# A nanobody on the helical face of a bacterial four helix bundle protein

The target is a four helix bundle protein from bacteria, and the nanobody covers a patch where two of its helices lie side by side, along with the loops at their ends. The middle of the patch is mostly small and nonpolar, and charged and polar residues surround it. Structures and outcomes here, whether gains, losses or no change, are all computed, not measured.

Target sequence: MGNFKDLKAWQHARKLAILSKGAIACLPESERYALADQWRRAAYSVALNIAEGASRRGIKDFRKYLDIARSSLHEVEAILDLVAALDYFRPEDLAQIHAVRQECARTVYGLLRRLPDGPRQPGR

Starting nanobody sequence: QVQLVESGGGSVQAGGSLRLSCAASGNVSDIQAFGWFRQAPGKEREGVAALNRDDGSTYYADSVKGRFTVSLDNAKNTVYLQMNSLKPEDTALYYCAAAAFFAPRLWSKLRPYGYWGQGTQVTVSA

Folding the sequences together gives this model.
């Protein structure tokens, strides 16, 4: 495992966290300790788990943390759909966050595929 | 990790012009939008103009539309507010602001802007 800052997956996750922080600030105060907190935790979890996995010595640990990051990326996707459905944002407001999330997901999958045991089959 | 420094404020007669500048430094690649806000004595801070860095779109309060122009020099990381046909009611402390996330319909709201300058005074005498 090398320097996690060189991983494209981490670079996308960092951008996702920054964009998410900005968007969270636009949520109403009623969501401060509810959806805003959930969103913040999910977005930060992506970056932090990629970094944690990259610092580990074993391939199994790296895979474990990448799977957690992937799960958090799914949670972010659900949150983006929810905040649009709740009329906190128009769909076009979220286009950049969606695109960055997708690139992060693509690069996390690419890392998982390159591990000696390979990624799990599609559909899992 | 973004610093914003305004300049160009001062006193002018009604009908005059001023150009405000806001130099951004630090992690400027994280900025998606710039905004100009103002606060007159006894009033709440209000949005004046904004610029979306990604596509160059600009937004203006109705009270300044046609008189003020926001622009960006990406090479210098400097945003400008050209203020023409100034009126006494434009007298205010003007703030530069920057946001990592930009939603067009929220261009004039304060909370999306995570970075703020210290402000520069504009005084327009009758």
């Amino acid at each position: 495992m090398g320097n996690f800052k060189d991983l494209k997956a981490w670079q996308h996750a960092r951008k996702l966290a920054i964009l998410s922080k900005g968007a969270i600030a636009c949520l109403p105060e009623s969501e401060r300790y509810a959806l805003a907190d959930q969103w913040r935790r999910a977005a930060y979890s992506v970056a932090l788990n990629i970094a944690e996995g990259a610092s580990r010595r074993g391939i199994k640990d790296f895979r474990k943390y990448l799977d957690i990051a992937r799960s958090s990326l799914h949670e972010v996707e659900a949150i983006l759909d929810l905040v649009a459905a709740l009329d906190y944002f128009r769909p076009e407001d979220l286009a950049q966050i969606h695109a960055v999330r997708q690139e992060c997901a693509r690069t996390v999958y690419g890392l998982l595929r390159r591990l000696p045991d390979g990624p799990r089959q599609p559909g899992r | 990790q973004v610093q914003l420094v305004e300049s160009g404020g001062g006193s002018v007669q009604a009908g005059g012009s001023l150009r405000l500048s806001c130099a951004a430094s630090g992690n400027v690649s994280d900025i998606q939008a710039f905004g100009w806000f103002r606060q007159a004595p006894g009033k709440e801070r209000e949005g004046v103009a904004a610029l979306n860095r990604d596509d160059g779109s600009t937004y203006y309060a109705d009270s300044v539309k046609g008189r003020f122009t926001v622009s960006l020099d990406n090479a210098k990381n400097t945003v400008y507010l050209q203020m023409n046909s100034l009126k006494p009611e434009d007298t205010a402390l003007y703030y530069c602001a920057a946001a990592a996330f930009f939603a067009p319909r929220l261009w004039s709201k304060l909370r999306p802007y995570g970075y703020w300058g210290q402000g520069t005074q504009v005084t327009v005498s009758a």

Numbering runs sequentially along each chain, so the nanobody's numbers are not those of a standard antibody scheme. On the target, I18, G22, A23 and C26 line one helix, and D93, Q96 and I97 line the other. F89 and R90 sit in the loop before that second helix, and R14 and E29 add charge at the edges. In the starting model, the nanobody reached this patch with CDR1 and a long CDR3. Its F101 lay against the nonpolar middle, and D30, Q32, R105 and R111 made polar or charged contacts around it.

## Q32S and F101D

The first mutant combined two swaps, Q32S in CDR1 and F101D in CDR3. It was predicted to weaken binding greatly. In the baseline, Q32 hydrogen-bonded to the target's Q96, while F101 packed against G22, A23, C26, F89, D93 and I97. The model gave no reliable placement for either new side chain. A likely reason is that aspartate put a charge where an aromatic ring had met a largely nonpolar surface, though the pair does not separate this from any effect of Q32S. The starting design remained the baseline.

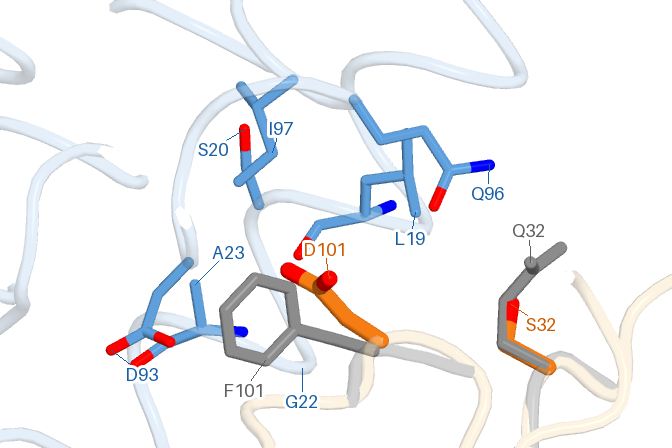
Close-up of F101D and Q32S laid onto the earlier pose, with old side chains gray, new ones orange and target residues including G22, A23, D93, Q96 and I97 in blue. Only one of the repeated predictions is pictured each time, with dashes for its possible hydrogen bonds; a bond that most other predictions lack is treated as absent in the text.

## R105W

This mutant carried one CDR3 swap, R105W, and was predicted to weaken binding greatly. The side chain of R105 had hydrogen-bonded to the backbone of the target's Y88, despite sitting close to the like charge of R90. Tryptophan is bulky and uncharged, and its position could not be modelled with confidence. The loss probably reflects the missing arginine, whose charge and hydrogen bonding tryptophan cannot replace. The baseline did not change.

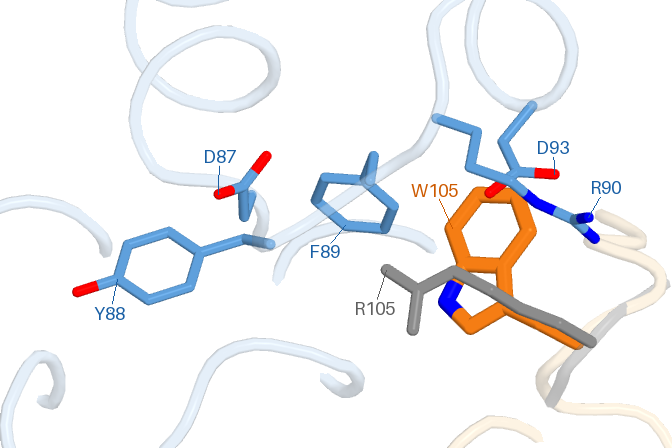
Close-up of R105W laid onto the earlier pose, near target residues D87, Y88, F89, R90 and D93.

## D30V and D54E

Here D30V in CDR1 was paired with D54E in CDR2, and the mutant was predicted to weaken binding, by a plain margin. D30 had formed a salt bridge with the target's R14, which uncharged valine cannot make. D54 had only a marginal contact with Q96, and glutamate kept its negative charge. The lost salt bridge is therefore the more likely cause, but neither new side chain was placed confidently and the swaps were not tested apart. The starting design stayed in place.

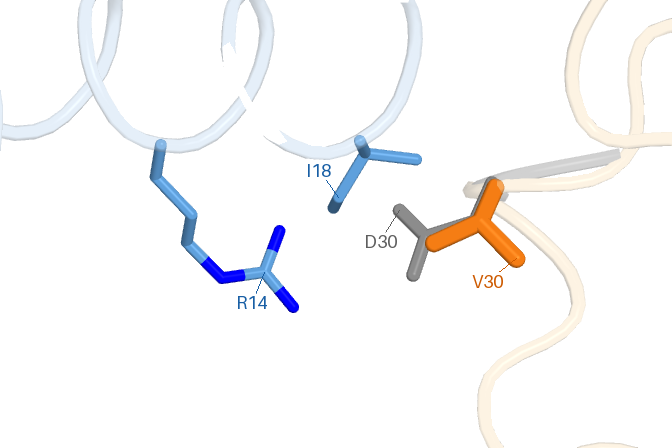
Close-up of D30V laid onto the earlier pose, beside target residues R14 and I18.

## D30N and R105L

Asparagine replaced D30 and leucine replaced R105. Together they were predicted to weaken binding greatly. Both swaps removed a charge: D30 had paired with R14, and R105 had bonded to the backbone of Y88. Asparagine is close to aspartate in size but carries no charge, and leucine can neither pair with a charge nor hydrogen-bond through its side chain. Those losses plausibly add up, but the new contacts were uncertain and the share of each swap is unknown. The baseline was kept.

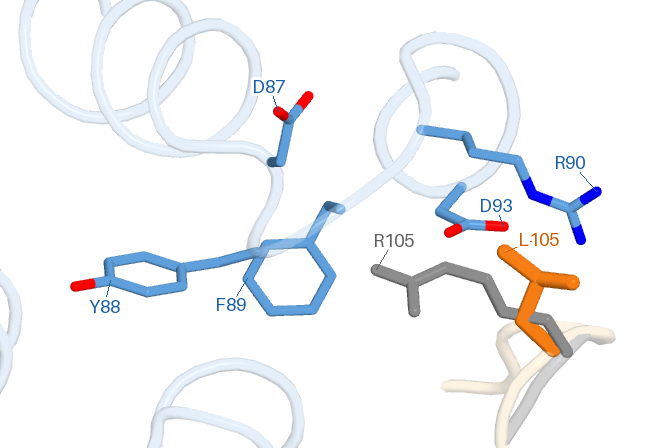
Close-up of R105L laid onto the earlier pose, near target residues D87, Y88, F89, R90 and D93.

## D30V and R105K

This mutant joined D30V to R105K, and it too was predicted to weaken binding greatly. Lysine preserved the positive charge at 105, so loss of charge there cannot be the explanation. Valine did remove the charge that had met R14, which may account for part of the drop. Whether lysine was also a poor stand-in for arginine cannot be told from this pair, as neither residue had a dependable modelled position. The baseline stood.

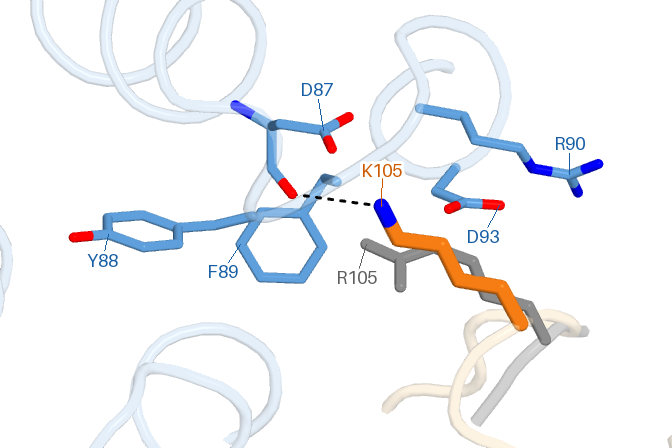
Close-up of R105K near target residues D87, Y88, F89, R90 and D93.

## R105W and P112I

R105W returned, now with P112I near the end of CDR3. The mutant was predicted to weaken binding greatly. P112 had packed against C26 of the target, and the contacts of isoleucine could not be assigned. Since R105W alone had already brought a large predicted loss, this result says little about P112I. No change was carried forward.

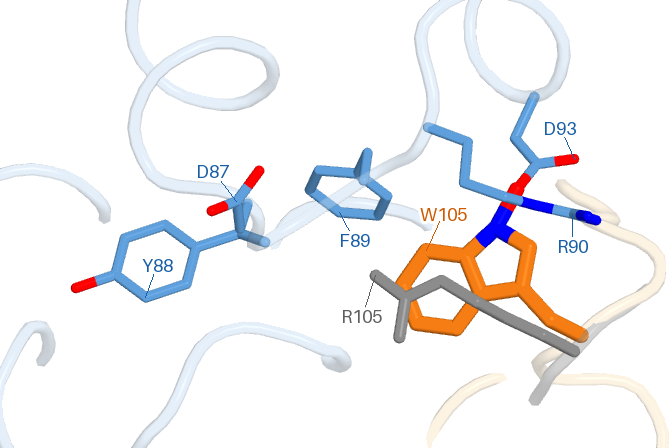
Close-up of R105W near target residues D87, Y88, F89, R90 and D93.

## D54S and F101Y

Serine replaced D54 and tyrosine replaced F101, and the mutant was predicted to weaken binding plainly. D54 had hardly met the target, whereas F101 filled the nonpolar middle of the patch. Tyrosine keeps the aromatic ring but adds a hydroxyl group, which may be unwelcome among nonpolar neighbors. That remains tentative, because the new poses were unreliable and D54S came along. The starting design was still the baseline.

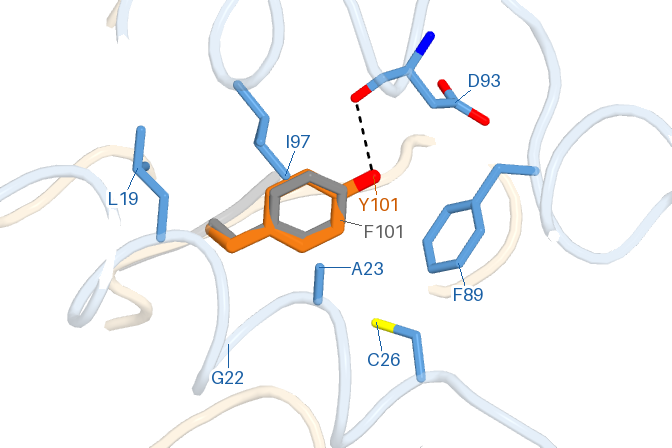
Close-up of F101Y near target residues L19, G22, A23, C26, F89, D93 and I97.

## A103K and R105Y

Two CDR3 swaps, A103K and R105Y, were predicted to weaken binding greatly together. Small A103 had packed against D93, and R105 had hydrogen-bonded to the backbone of Y88. Lysine could in principle have attracted D93, but no trustworthy contact appeared. Tyrosine lacks arginine's positive charge, a reasonable suspect for the loss, though A103K may have contributed. The baseline was unchanged.

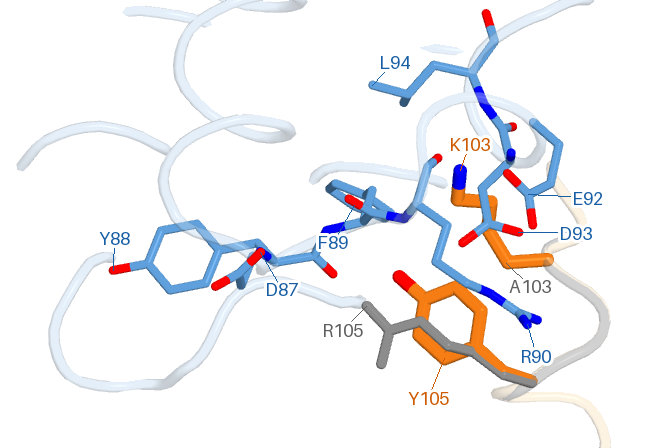
Close-up of R105Y and A103K laid onto the earlier pose, near target residues including Y88, F89, R90 and D93.

## Q32N and R111K

This mutant shortened Q32 to asparagine and exchanged R111 for lysine. It was predicted to strengthen binding, and it became the new baseline. N32 kept the hydrogen bond to Q96. R111 had formed a salt bridge with E29 and hydrogen bonds to the backbone of A25 and L27, while K111 only grazed A25 and L27. Contacts at these two positions therefore do not explain the gain, and the swaps were not separated.

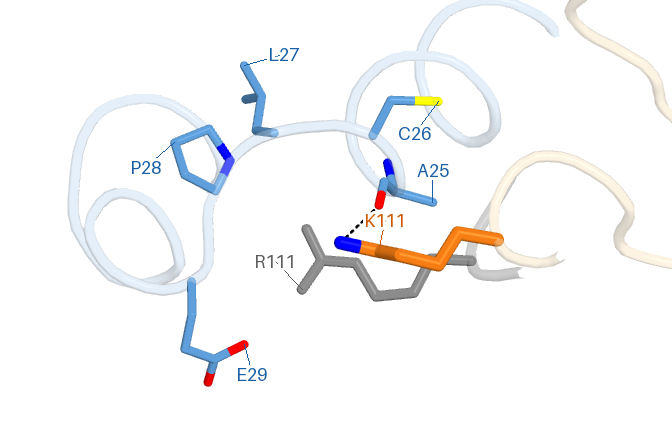
Close-up of R111K near target residues A25, C26, L27, P28 and E29.

## N32D and K111Y

Both newly changed positions were altered here, N32 to aspartate and K111 to tyrosine. The mutant was predicted to weaken binding greatly. N32 had been bonded to Q96, and K111 had touched A25 and L27 only lightly. N32D introduced a negative charge and K111Y removed a positive one, so the changed charge may have hurt. Neither side chain was modelled securely, and blame cannot be divided. N32 and K111 stayed in the baseline.

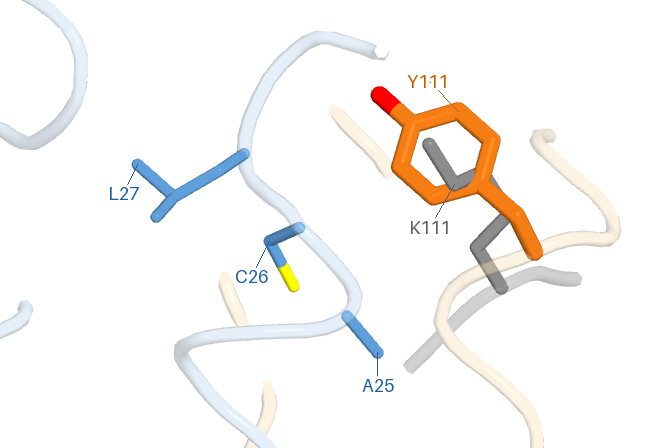
Close-up of K111Y near target residues A25, C26 and L27.

## R105L

Tested alone, R105L was predicted to weaken binding greatly. In the current baseline, R105 did more than before: it hydrogen-bonded to the backbone of Y88, packed against R90 and formed a salt bridge with D93. L105 kept only the packing on R90. This is a clear case, with one swap and a modelled contact to compare. The likely reason is the loss of arginine's polar and charged contacts, which a nonpolar side chain cannot supply. The baseline kept R105.

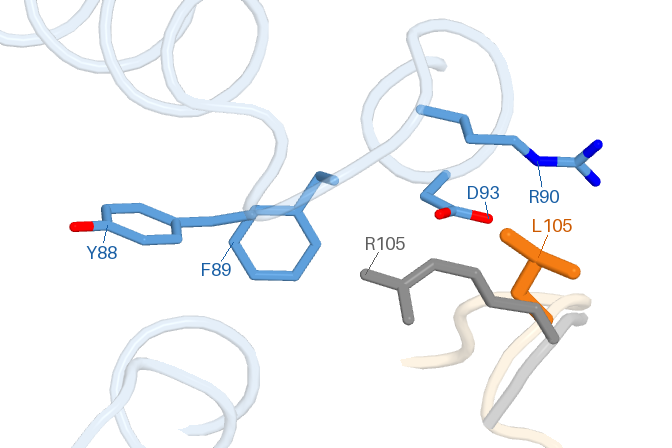
Close-up of R105L near target residues Y88, F89, R90 and D93.

## N32L and F101L

Leucine went in at both N32 and F101, and the mutant was predicted to weaken binding greatly. N32L removed the group that had hydrogen-bonded to Q96. F101L stayed nonpolar but gave up the aromatic ring that had packed across G22, A23, C26, F89, D93 and I97. Either loss could matter, and with no firm pose for the leucines, the pair cannot rank them. The baseline remained as it was.

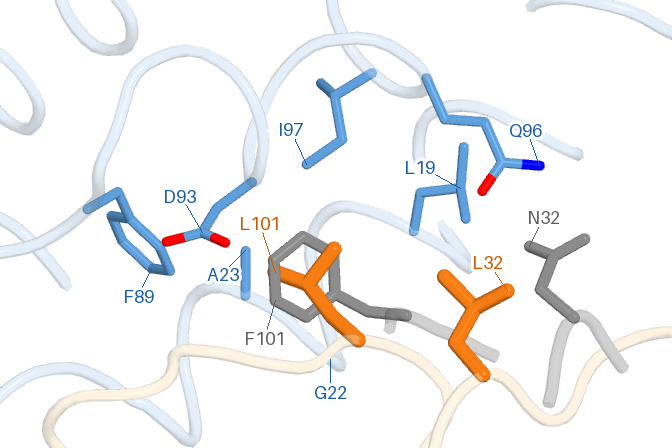
Close-up of F101L and N32L near target residues L19, G22, A23, F89, D93, Q96 and I97.

## D54N and P104A

Asparagine replaced D54 in CDR2 and alanine replaced P104 in CDR3. The mutant was predicted to strengthen binding and became the baseline. D54 had held no steady contact, but N54 hydrogen-bonded to Q96. P104 had only brushed D93, whereas the backbone of A104 hydrogen-bonded to it. Nearby, F101 gained packing on L94, and R105 gained a salt bridge with D87 while losing its bond to the backbone of Y88. The new polar contacts plausibly helped, but the credit belongs to the pair.

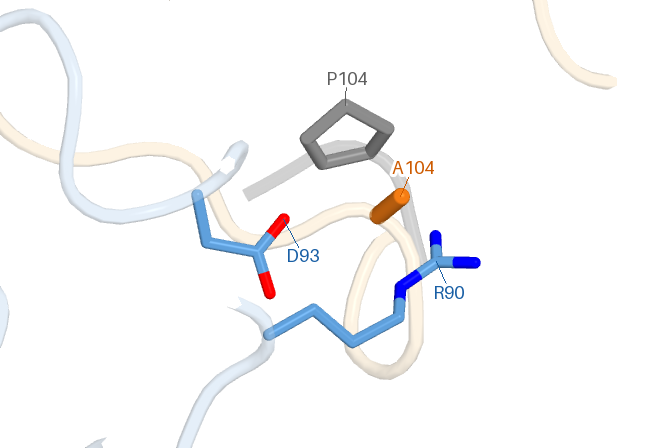
Close-up of P104A near target residues R90 and D93.

## A103P

A single swap, A103P, was predicted to strengthen binding, and the new baseline included it. A103 had packed on F89 and D93, while P103 packed on F89 and C26. K111 also gained packing on C26, though A100 lost its contact with I18 and F101 lost its contact with C26. Proline's larger nonpolar surface probably suits F89 and C26 better than alanine's did.

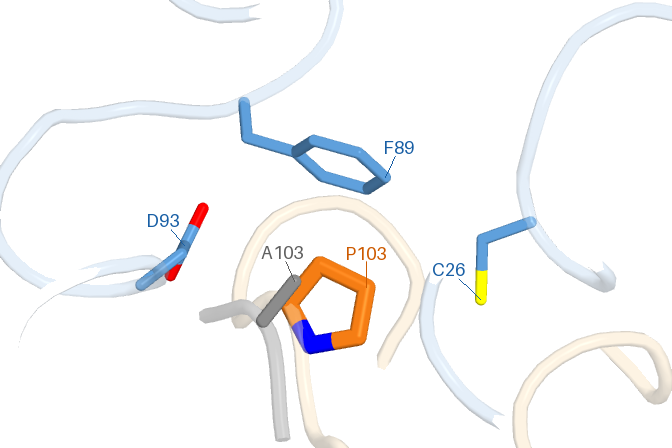
Close-up of A103P near target residues C26, F89 and D93.

## D30S

Serine at position 30, tested alone, was predicted to weaken binding plainly. D30 had formed a salt bridge with R14 and packed on I18, but S30 only skimmed I18. The simplest inference is that the missing negative charge cost the design its partner in R14. D30 stayed in the baseline.

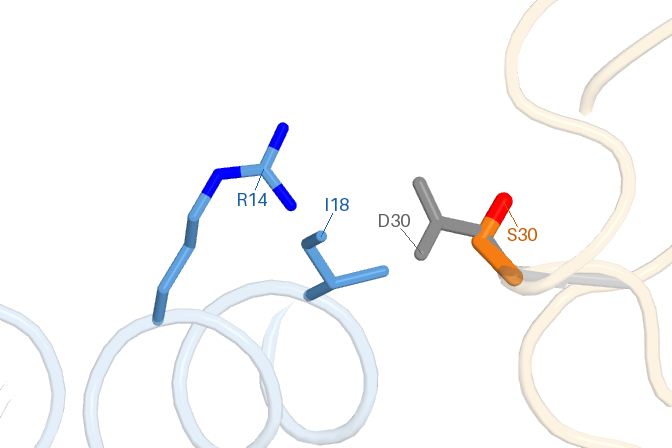
Close-up of D30S beside target residues R14 and I18.

## F101L and A104G

This mutant paired F101L with A104G and was predicted to weaken binding greatly. F101 had packed on G22, A23, F89, D93, L94 and I97, and the backbone of A104 had hydrogen-bonded to D93. Leucine offers no aromatic ring, and glycine makes the chain more flexible, so either may have contributed. Their modelled positions were too uncertain to say more. The baseline held.

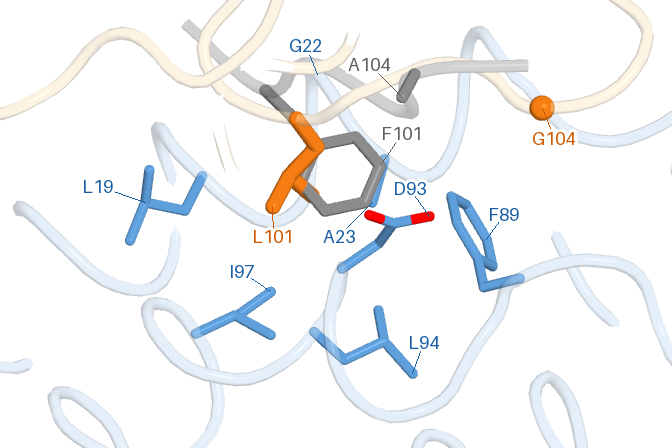
Close-up of F101L and A104G near target residues including G22, A23, F89, D93, L94 and I97.

## The best design

The best design was the A103P mutant, which carried Q32N, D54N, A103P, P104A and R111K. Its predicted binding was far stronger than that of the starting nanobody, and its interface was modelled with confidence.

Final nanobody sequence: QVQLVESGGGSVQAGGSLRLSCAASGNVSDINAFGWFRQAPGKEREGVAALNRNDGSTYYADSVKGRFTVSLDNAKNTVYLQMNSLKPEDTALYYCAAAAFFPARLWSKLKPYGYWGQGTQVTVSA

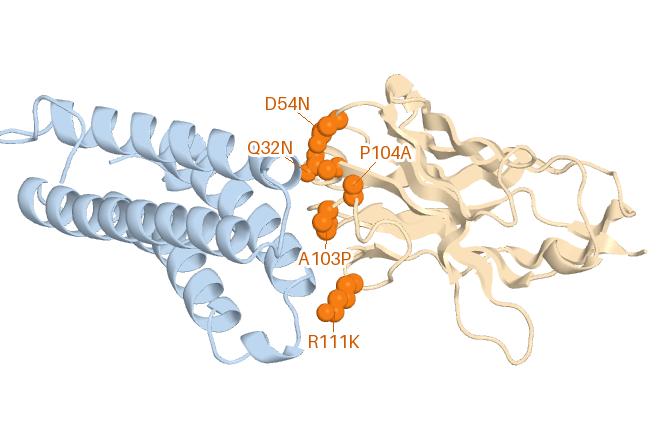
The whole final complex, with the target pale blue, the nanobody pale orange and the side chains that differ from the start shown as orange spheres.

## What this target wants from a binder

The predictions most clearly favor arginine at 105. Tryptophan and leucine each brought a large predicted loss when tested alone, and tyrosine and lysine fared badly in pairs. In the final model, R105 formed a salt bridge with D87, hydrogen-bonded to its backbone and packed on R90. Lysine's result suggests that positive charge alone may not be enough, but D30V accompanied it.

Position 30 favors aspartate, facing R14. Serine alone weakened predicted binding, and the valine and asparagine mutants, all pairs, agreed.

Position 101 appears to want phenylalanine against the nonpolar middle of the patch. Aspartate, tyrosine and leucine all accompanied predicted losses, but never alone, so this advice is less certain. At 103, proline is favored over alanine by a direct test, while lysine failed only beside R105Y.

Asparagine at 32 and 54 can reach Q96, and alanine at 104 can offer its backbone to D93. Lysine at 111 also belongs to the best design, packing on C26 and bonding to the backbone of L27. These four arrived in pairs, so their separate worth is unproven. The predictions favor keeping the charges that meet R14 and D87, keeping an aromatic ring over the nonpolar middle, and avoiding swaps that remove either.